The target was a bacterial Mut7-C RNAse domain-containing protein.

Target sequence: MENSVADTKIRFIADEMLGKLAKWLRILGYDTIYYREKGDNGLIQRALDENRIILTRDTKLSERKLARKCLLIKSENFWKQFEQVIKELDLDIKNKLFTRCLVCNSELIYVEKESIKEQVPEYTYQNQTNFYKCPNCERIYWAGTHRESMADLINKW

Starting minibinder sequence: NDYQEFLSMIQRVMEKNGEPPFAMISKKEIEKIMGKSFDELVELFKKDPKGAEKAFEEKLKEYLKQ

The predicted pose of the binder on its target:
């Protein structure tokens, strides 16, 4: 990918202890793998192959020579973990919201409202204008209908 | 109608259990959680709405714990 949009190129791989963090990074629009397979070597190799920043609370993993791009997550508290990643990497928290499936990590696609009428409750259908669908797991998303801050979303969710 | 009430129940239970208020779970994923076809689940809901809600929440909590 071109370097002209450097923030969209930041990609993550999170170890098994950081599942909620991985989901929220996906909500911000960042390609984030939630790695749940056994063994640090597999995680490190995938991070190298795909140029991903490793997110872990495991100090031993973060000290491995091949873990060249690693951010050691200091806190057990989700909010503090999220703040750490955003601040240390100066992440864009506004312009890519809701462009990536929080479950599958796939890019969402815009869908015509009529095509998903029977997939959402009537209240949602009537009160939302823009719908997006994960092409893999088929979850329906509706975002951008109002100006909620990320802090507001975290406090609500 | 009963179909829409079913979908509304699903969304409400999902939100109660910490899932985002801006997304709707797919029919395929509901079937995976419950181990039954979507049409079967709607019929069970029609017959016993409260029982179906309890069953879904129980399976959802197990599914989310991993």
């Amino acid at each position: 990918m071109e370097n002209s949009v450097a923030d969209t190129k930041i990609r993550f791989i999170a170890d098994e202890m950081l599942g909620k963090l991985a989901k929220w990074l996906r909500i911000l629009g960042y390609d984030t793998i939630y790695y749940r397979e056994k063994g640090d070597n597999g995680l490190i190799q995938r991070a190298l192959d795909e140029n991903r920043i490793i997110l872990t609370r495991d100090t031993k993993l973060s000290e491995r020579k091949l873990a060249r791009k690693c951010l050691l997550i200091k806190s057990e508290n989700f909010w503090k973990q999220f703040e750490q990643v955003i601040k240390e990497l100066d992440l864009d928290i506004k312009n890519k919201l809701f462009t990536r499936c929080l479950v599958c990590n796939s890019e969402l696609i815009y869908v015509e409202k009529e095509s998903i009428k029977e997939q959402v409750p009537e209240y949602t259908y009537q009160n939302q204008t823009n719908f997006y669908k994960c092409p893999n797991c088929e979850r329906i998303y509706w975002a951008g209908t109002h100006r909620e801050s990320m802090a507001d979303l975290i406090n609500k969710w | 109608n009963d179909y829409q009430e079913f979908l509304s129940m699903i969304q409400r239970v999902m939100e109660k259990n910490g899932e985002p208020p801006f997304a709707m779970i797919s029919k395929k994923e509901i079937e995976k959680i419950m181990g039954k076809s979507f049409d079967e689940l709607v019929e069970l809901f029609k017959k016993d709405p409260k029982g179906a809600e309890k069953a879904f929440e129980e399976k959802l909590k197990e599914y989310l714990k991993q």

Every structure and every effect on binding described here came from calculation rather than experiment.

The first design, Gln11Leu+Pro20Ile, sent computed binding sharply down. In the binder's first helix, Leu11 still lay against the target's Pro121 and Trp142 but could not form the hydrogen bond that glutamine had made to Thr124. In the binder's loop, Ile20 kept proline's contact with the target's Leu102 but traded Trp157 for Trp24 and Ile27. The backbone of binder residues Gly18 and Glu19 also lost its hydrogen bonds to Trp157, suggesting that the loop had shifted. The starting sequence remained the running best.

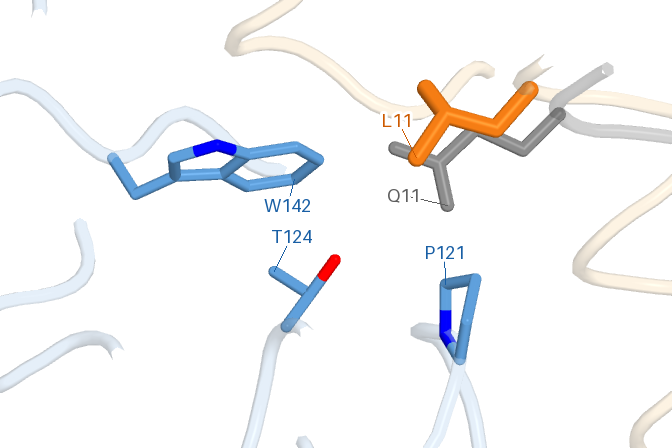
Gln11Leu is shown near Pro121, Thr124 and Trp142, with the old side chain in gray, the new one in orange and target residues in blue. The close-ups each come from a single predicted structure, whose polar contacts are dashed; some don't hold up in repeat predictions, and the text doesn't count them.

Glu19His+Glu29Gln was strongly disfavored by the calculation. Both binder glutamates, one in the loop and one in the second helix, had formed salt bridges with the target's Arg139. His19 only grazed that arginine and lost the backbone hydrogen bond to Trp157, while Gln29 made no lasting contact. Leaving Arg139 without these acidic partners was the likely cost, although their separate shares could not be judged.

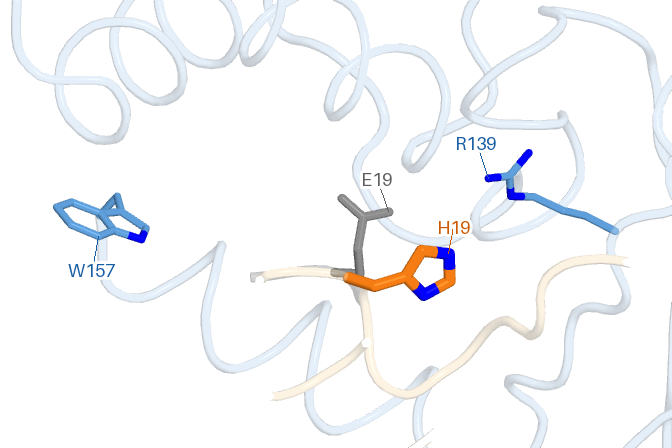
Glu19His is shown with the target's Arg139 and Trp157.

Predicted affinity decreased with Ile25Leu+Gln66Glu. Binder residue 25, in the loop, only brushed the target's Arg139 before and after the change, and the C-terminal residue 66 was equally marginal at Arg36. The binder's Glu29 even gained some packing against Arg139. The contacts did not explain the decline.

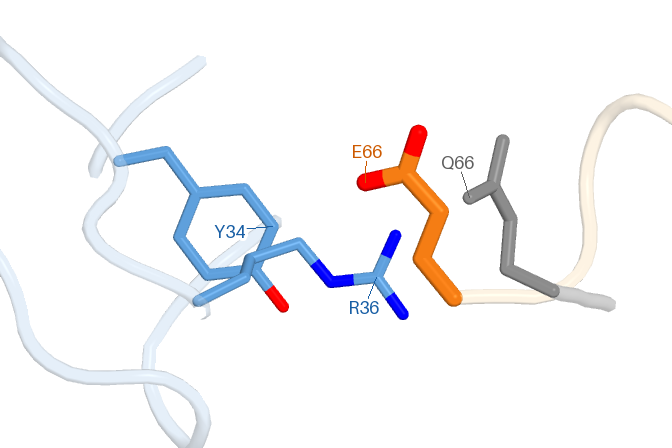
Gln66Glu is shown with the target's Tyr34 and Arg36.

Leu7Met+Gln11Leu left computed binding essentially unchanged, and the running best stood. In the binder's first helix, Met7 kept leucine's contact with the target's Val120 but exchanged Pro121 for Gln119, and neighboring binder residues rearranged their contacts. Leu11 again gave up the hydrogen bond to Thr124. Unless methionine was compensating, that bond was dispensable, which pointed to Pro20Ile as the more costly change in the first design.

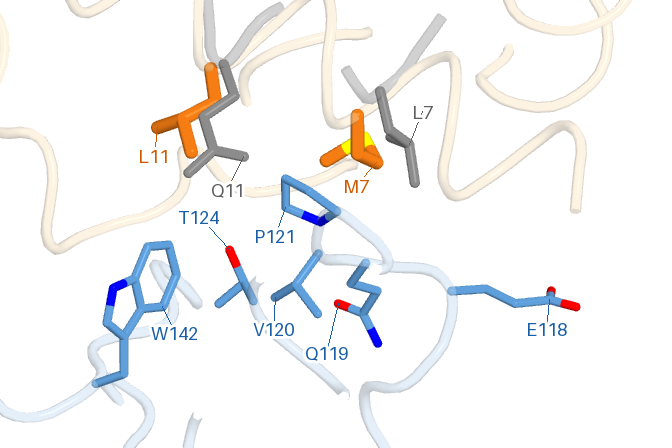
Leu7Met and Gln11Leu are shown with the target's Glu118, Gln119, Val120, Pro121, Thr124 and Trp142.

With Met24Glu+Glu29Ser, predicted affinity decreased steeply. The binder's Met24 had rested on a nonpolar patch formed by the target's Val120, Pro121 and Trp142, while its backbone hydrogen-bonded to that of Ile140. The calculation could not place the altered binder reliably, so there were no new contacts to compare. A carboxylate would be costly to bury on that patch, and serine could not replace Glu29 in its salt bridge to Arg139, so either change might have contributed.

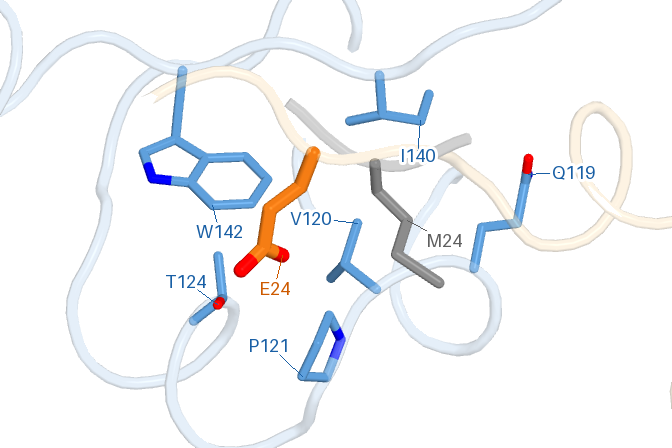
Met24Glu is shown with the target's Gln119, Val120, Pro121, Thr124, Ile140 and Trp142.

The calculation heavily disfavored Met24Arg+Ile25Leu, again finding no dependable arrangement of the complex. The change at binder position 25 was conservative and lay at the fringe of the interface, whereas arginine brought a charge to methionine's nonpolar site. Together with the preceding design, this suggested that the surface around the target's Val120 and Trp142 accepted neither sign of charge.

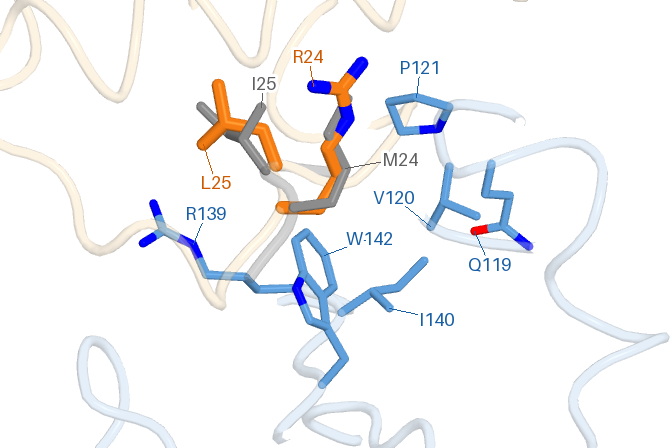
Met24Arg and Ile25Leu are shown with the target's Gln119, Val120, Pro121, Arg139, Ile140 and Trp142.

Computed binding went down with Ala23Ile+Glu29Gln. In the binder's loop, Ala23 had touched the target's Tyr141, and isoleucine extended to Leu102 and Arg139 as well. However, the binder's Pro20 lost Leu102, and Glu19 lost both its salt bridge to Arg139 and its backbone bond to Trp157. Neutral Gln29 also made only a glancing contact with Arg139. The extra bulk may have displaced neighboring loop residues, but the removed charge was an equally plausible cause.

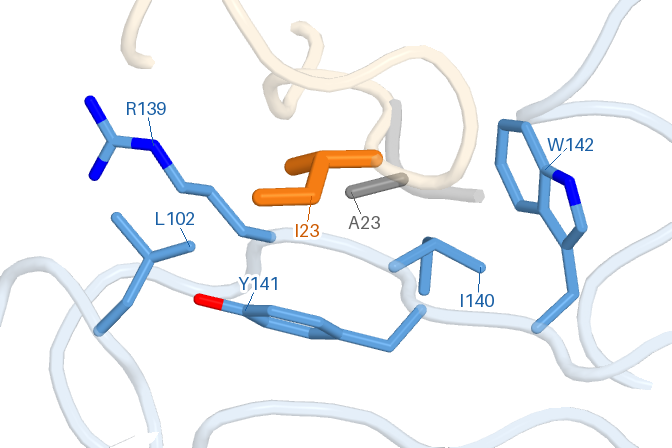
Ala23Ile is shown with the target's Leu102, Arg139, Ile140, Tyr141 and Trp142.

Gln11Arg+Pro20Leu brought a large decrease in predicted affinity. The binder's Arg11 stayed against the target's Pro121 and Trp142 without bonding to Thr124. Leu20 retained Leu102 and Trp157 and added Ile27, yet the backbone hydrogen bonds from binder residues 18 and 19 to Trp157 disappeared, as they had with isoleucine. A branched hydrophobic side chain at position 20 seemed to reposition the loop without offering enough in return.

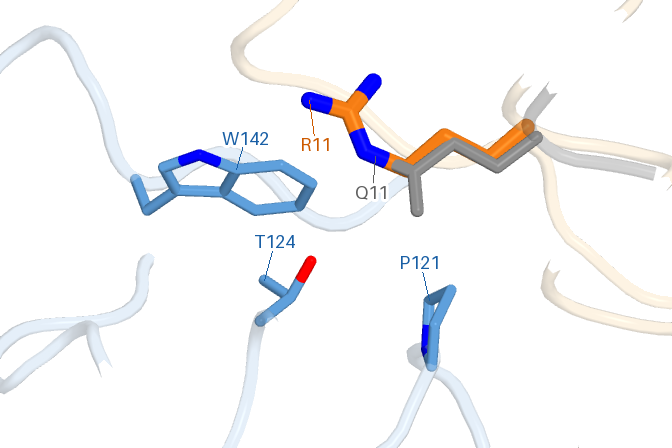
Gln11Arg is shown with the target's Pro121, Thr124 and Trp142.

For Glu19Arg+Phe22Ser, computed binding went far down, and no trustworthy model of the complex emerged. Phe22, in the binder's loop, had nestled among the target's Ile27, Phe98, Tyr141, Trp142 and Trp157, with a backbone hydrogen bond to Trp142. Serine was presumably too small and polar to fill this largely aromatic site. At the same time, Arg19 replaced an attraction to the target's Arg139 with a likely repulsion.

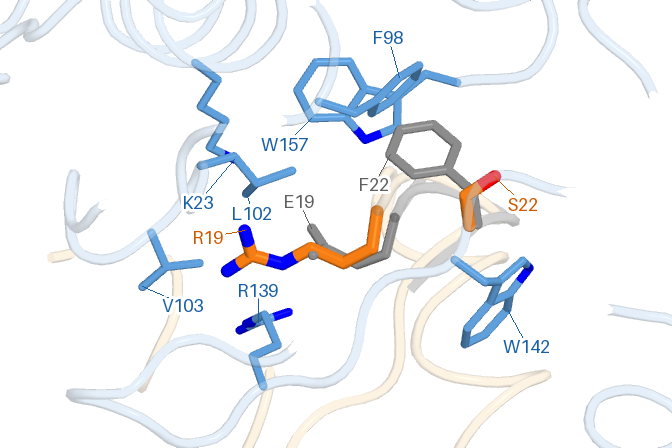
Phe22Ser and Glu19Arg are shown with the target's Lys23, Phe98, Leu102, Val103, Arg139, Trp142 and Trp157.

Ala23Tyr+Met24Ala was markedly disfavored by the calculation. The binder's Tyr23 spread across the target's Leu102, Arg139 and Tyr141, and the salt bridge from binder Glu19 vanished, as it had with Ile23. Ala24 preserved the backbone bond to Ile140 and the contact with Trp142 but fell short of Val120 and Pro121. The pair probably added bulk where there was little room and removed it where it was useful.

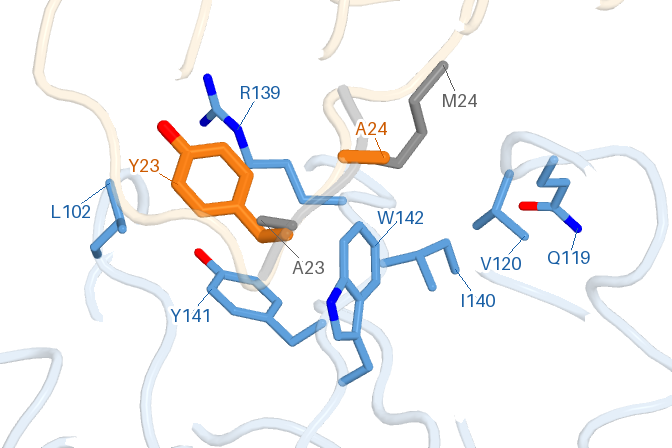
Met24Ala and Ala23Tyr are shown with the target's Leu102, Gln119, Val120, Arg139, Ile140, Tyr141 and Trp142.

Predicted affinity also decreased greatly with Glu19Pro+Ala23Tyr. The binder's Pro19 touched the target's Trp24 but lost the salt bridge to Arg139 and the backbone bond to Trp157. Tyr23 again reached Leu102, Arg139 and Tyr141, while the binder's Pro20 lost Leu102 and Met24 lost Pro121. Crowding and the missing charge could both have mattered, and retaining Met24 was not enough to offset them.

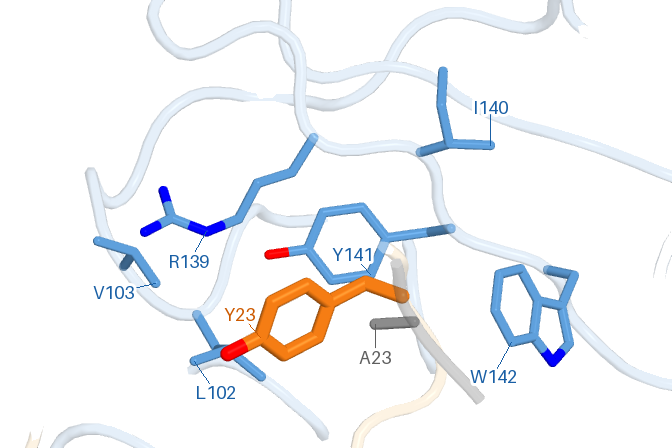
Ala23Tyr is shown with the target's Leu102, Val103, Arg139, Ile140, Tyr141 and Trp142.

With Ala23Val+Ser26Gly, computed binding went up, and both changes were carried forward in a new running best. The binder's Val23 added the target's Arg139 to its contact with Tyr141. Unlike isoleucine and tyrosine, it stopped short of Leu102 and left the Glu19 salt bridge intact. Gly26 gave up serine's hydrogen bond to the backbone of the target's Cys137 and most of its contact with Glu138. The binder's Phe22 gained Trp24, while the Gln11 bond to Thr124 and the Glu19 backbone bond to Trp157 were lost. Valine may have filled a small space and glycine may have relaxed the loop, but neither was tested alone.

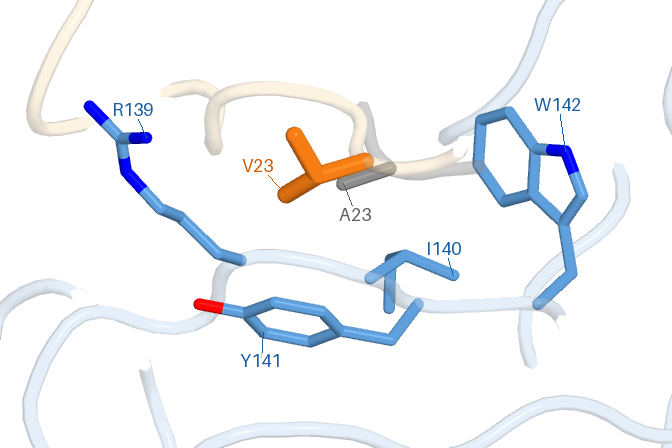
Ala23Val is shown with the target's Arg139, Ile140, Tyr141 and Trp142.

Relative to this running best, Phe22Tyr+Lys27Pro decreased predicted affinity substantially. The binder's Tyr22 held on to the target's Phe98 and Trp142, including the backbone bond, but left Trp24, Ile27 and Trp157 for Leu102, Tyr141 and His146. Binder residues Pro21 and Met24 lost Trp157 and Pro121, respectively. Position 27 went from no stable contact to a faint one with the target's Gln119. Proline there may have disturbed the start of the binder's second helix, although its effect could not be separated from that of tyrosine.

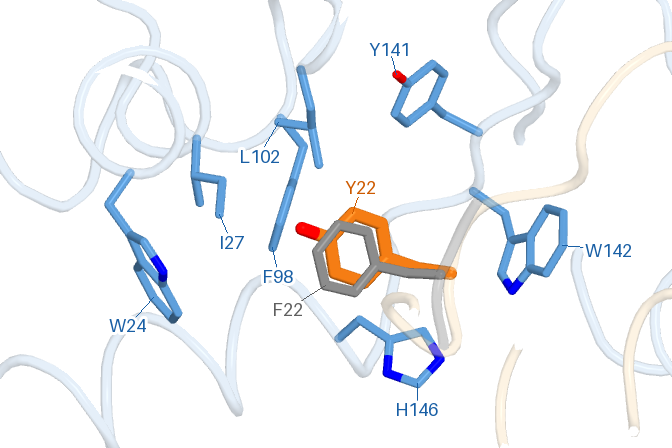
Phe22Tyr is shown with the target's Trp24, Ile27, Phe98, Leu102, Tyr141, Trp142 and His146.

The calculation was largely indifferent to Tyr3Arg+Ile25Leu, so neither change was kept. Tyr3, in the binder's first helix, had no persistent contact in the running best, whereas Arg3 formed a salt bridge with the target's Glu118. Leu25 remained peripheral to Arg139. Elsewhere in the binder, Gln11 regained Thr124, but Pro20 lost Leu102 and Met24 lost Pro121. The new ion pair may have been worth little at the edge of the interface, or these losses may have cancelled it.

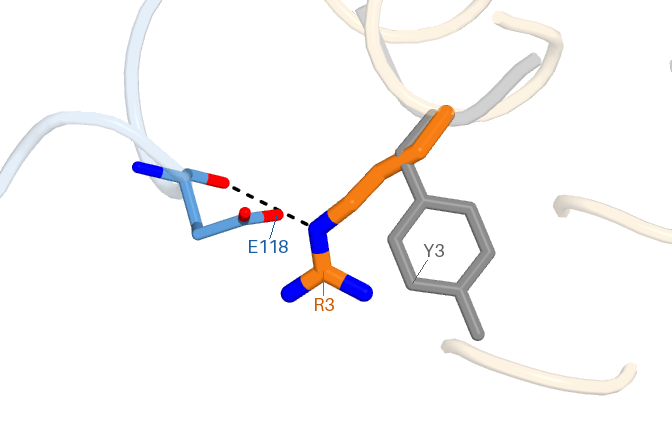
Tyr3Arg is shown with the target's Glu118.

Computed binding went down steeply with Leu7Lys+Phe22Tyr. The binder's Lys7 preserved leucine's contacts with the target's Gln119, Val120 and Pro121, and it also reached Glu118, hydrogen-bonding to its backbone. Tyr22, however, retained only Trp142, and binder residues Pro21 and Met24 again lost Trp157 and Pro121. The ring appeared to have left its old site without finding another, while lysine may have paid a penalty for bringing charge near a nonpolar surface.

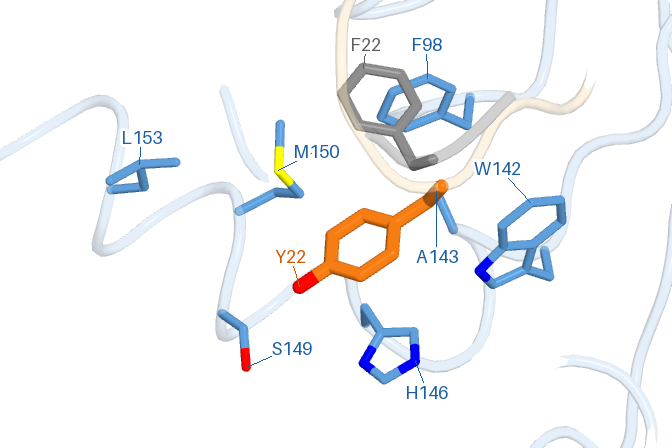
Phe22Tyr is shown with the target's Phe98, Trp142, Ala143, His146, Ser149, Met150 and Leu153.

Pro20Glu+Phe22Tyr was favored by the calculation and became the running best. The binder's Glu20 kept proline's contact with the target's Leu102, left Trp157 and formed a salt bridge with Lys23, which neither isoleucine nor leucine could have done. Tyr22 kept its backbone bond to Trp142 and now lay against Tyr141, Trp142, Arg147 and Met150, while the binder's Pro21 moved from Trp157 to His146. Met24 lost Pro121, and binder Gln66 lost a backbone bond to Arg36. Since tyrosine had accompanied large decreases in predicted affinity with other partners, its value probably depended on context. Glu20 may have helped seat the ring, or may have supplied the gain itself.

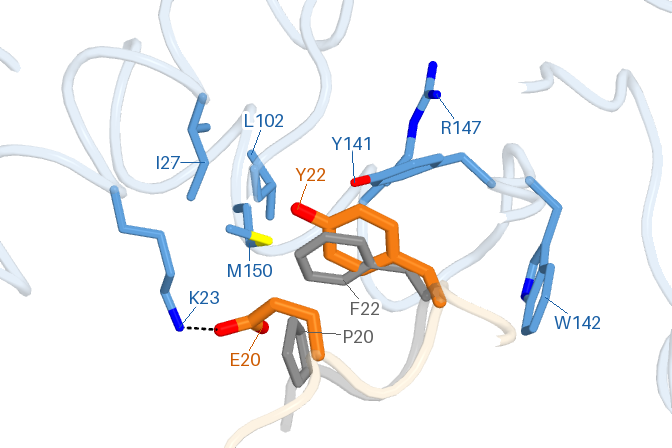
Phe22Tyr and Pro20Glu are shown with the target's Lys23, Ile27, Leu102, Tyr141, Trp142, Arg147 and Met150.

This design was the best overall, carrying Pro20Glu+Phe22Tyr+Ala23Val+Ser26Gly. Its predicted affinity was far above that of the starting binder, and its interface was modelled with confidence.

Final minibinder sequence: NDYQEFLSMIQRVMEKNGEEPYVMIGKKEIEKIMGKSFDELVELFKKDPKGAEKAFEEKLKEYLKQ

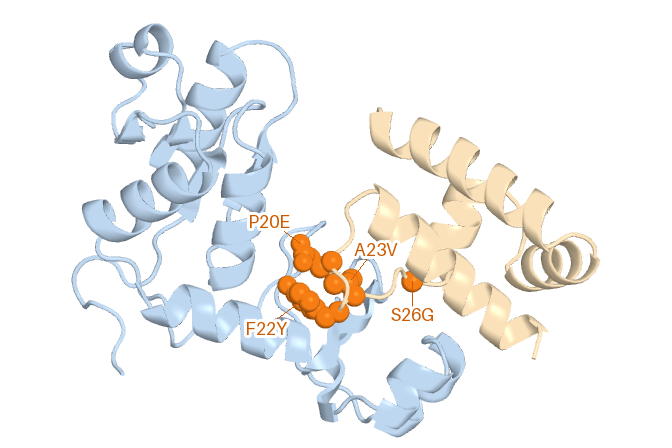
The whole final complex is shown with the target in pale blue, the binder in pale orange and the side chains that differ from the start as orange spheres.

Although changes were always made in pairs, the predictions consistently favored a binder loop whose backbone, at positions 22 and 24, bonded to the target's Trp142 and Ile140. They favored an aromatic ring at binder position 22, with tyrosine preferred only alongside Glu20, compact valine at 23 together with glycine at 26, and methionine at 24 against the target's Val120 and Trp142. Around this core they favored acidic side chains, with binder Glu19 and Glu29 facing the target's Arg139 and Glu20 facing its Lys23. The binder's first helix was more tolerant, accepting leucine or methionine at 7 and apparently needing no hydrogen bond from 11.

The predictions disfavored designs that removed the acidic partners of Arg139, shrank the side chain at binder position 22 or 24, or put charge at 7 or 24. The same held for branched hydrophobic residues at 20, anything bulkier than valine at 23, and proline at 27. Added contacts were not favored in themselves, particularly when they came at the expense of the loop's existing packing and salt bridges.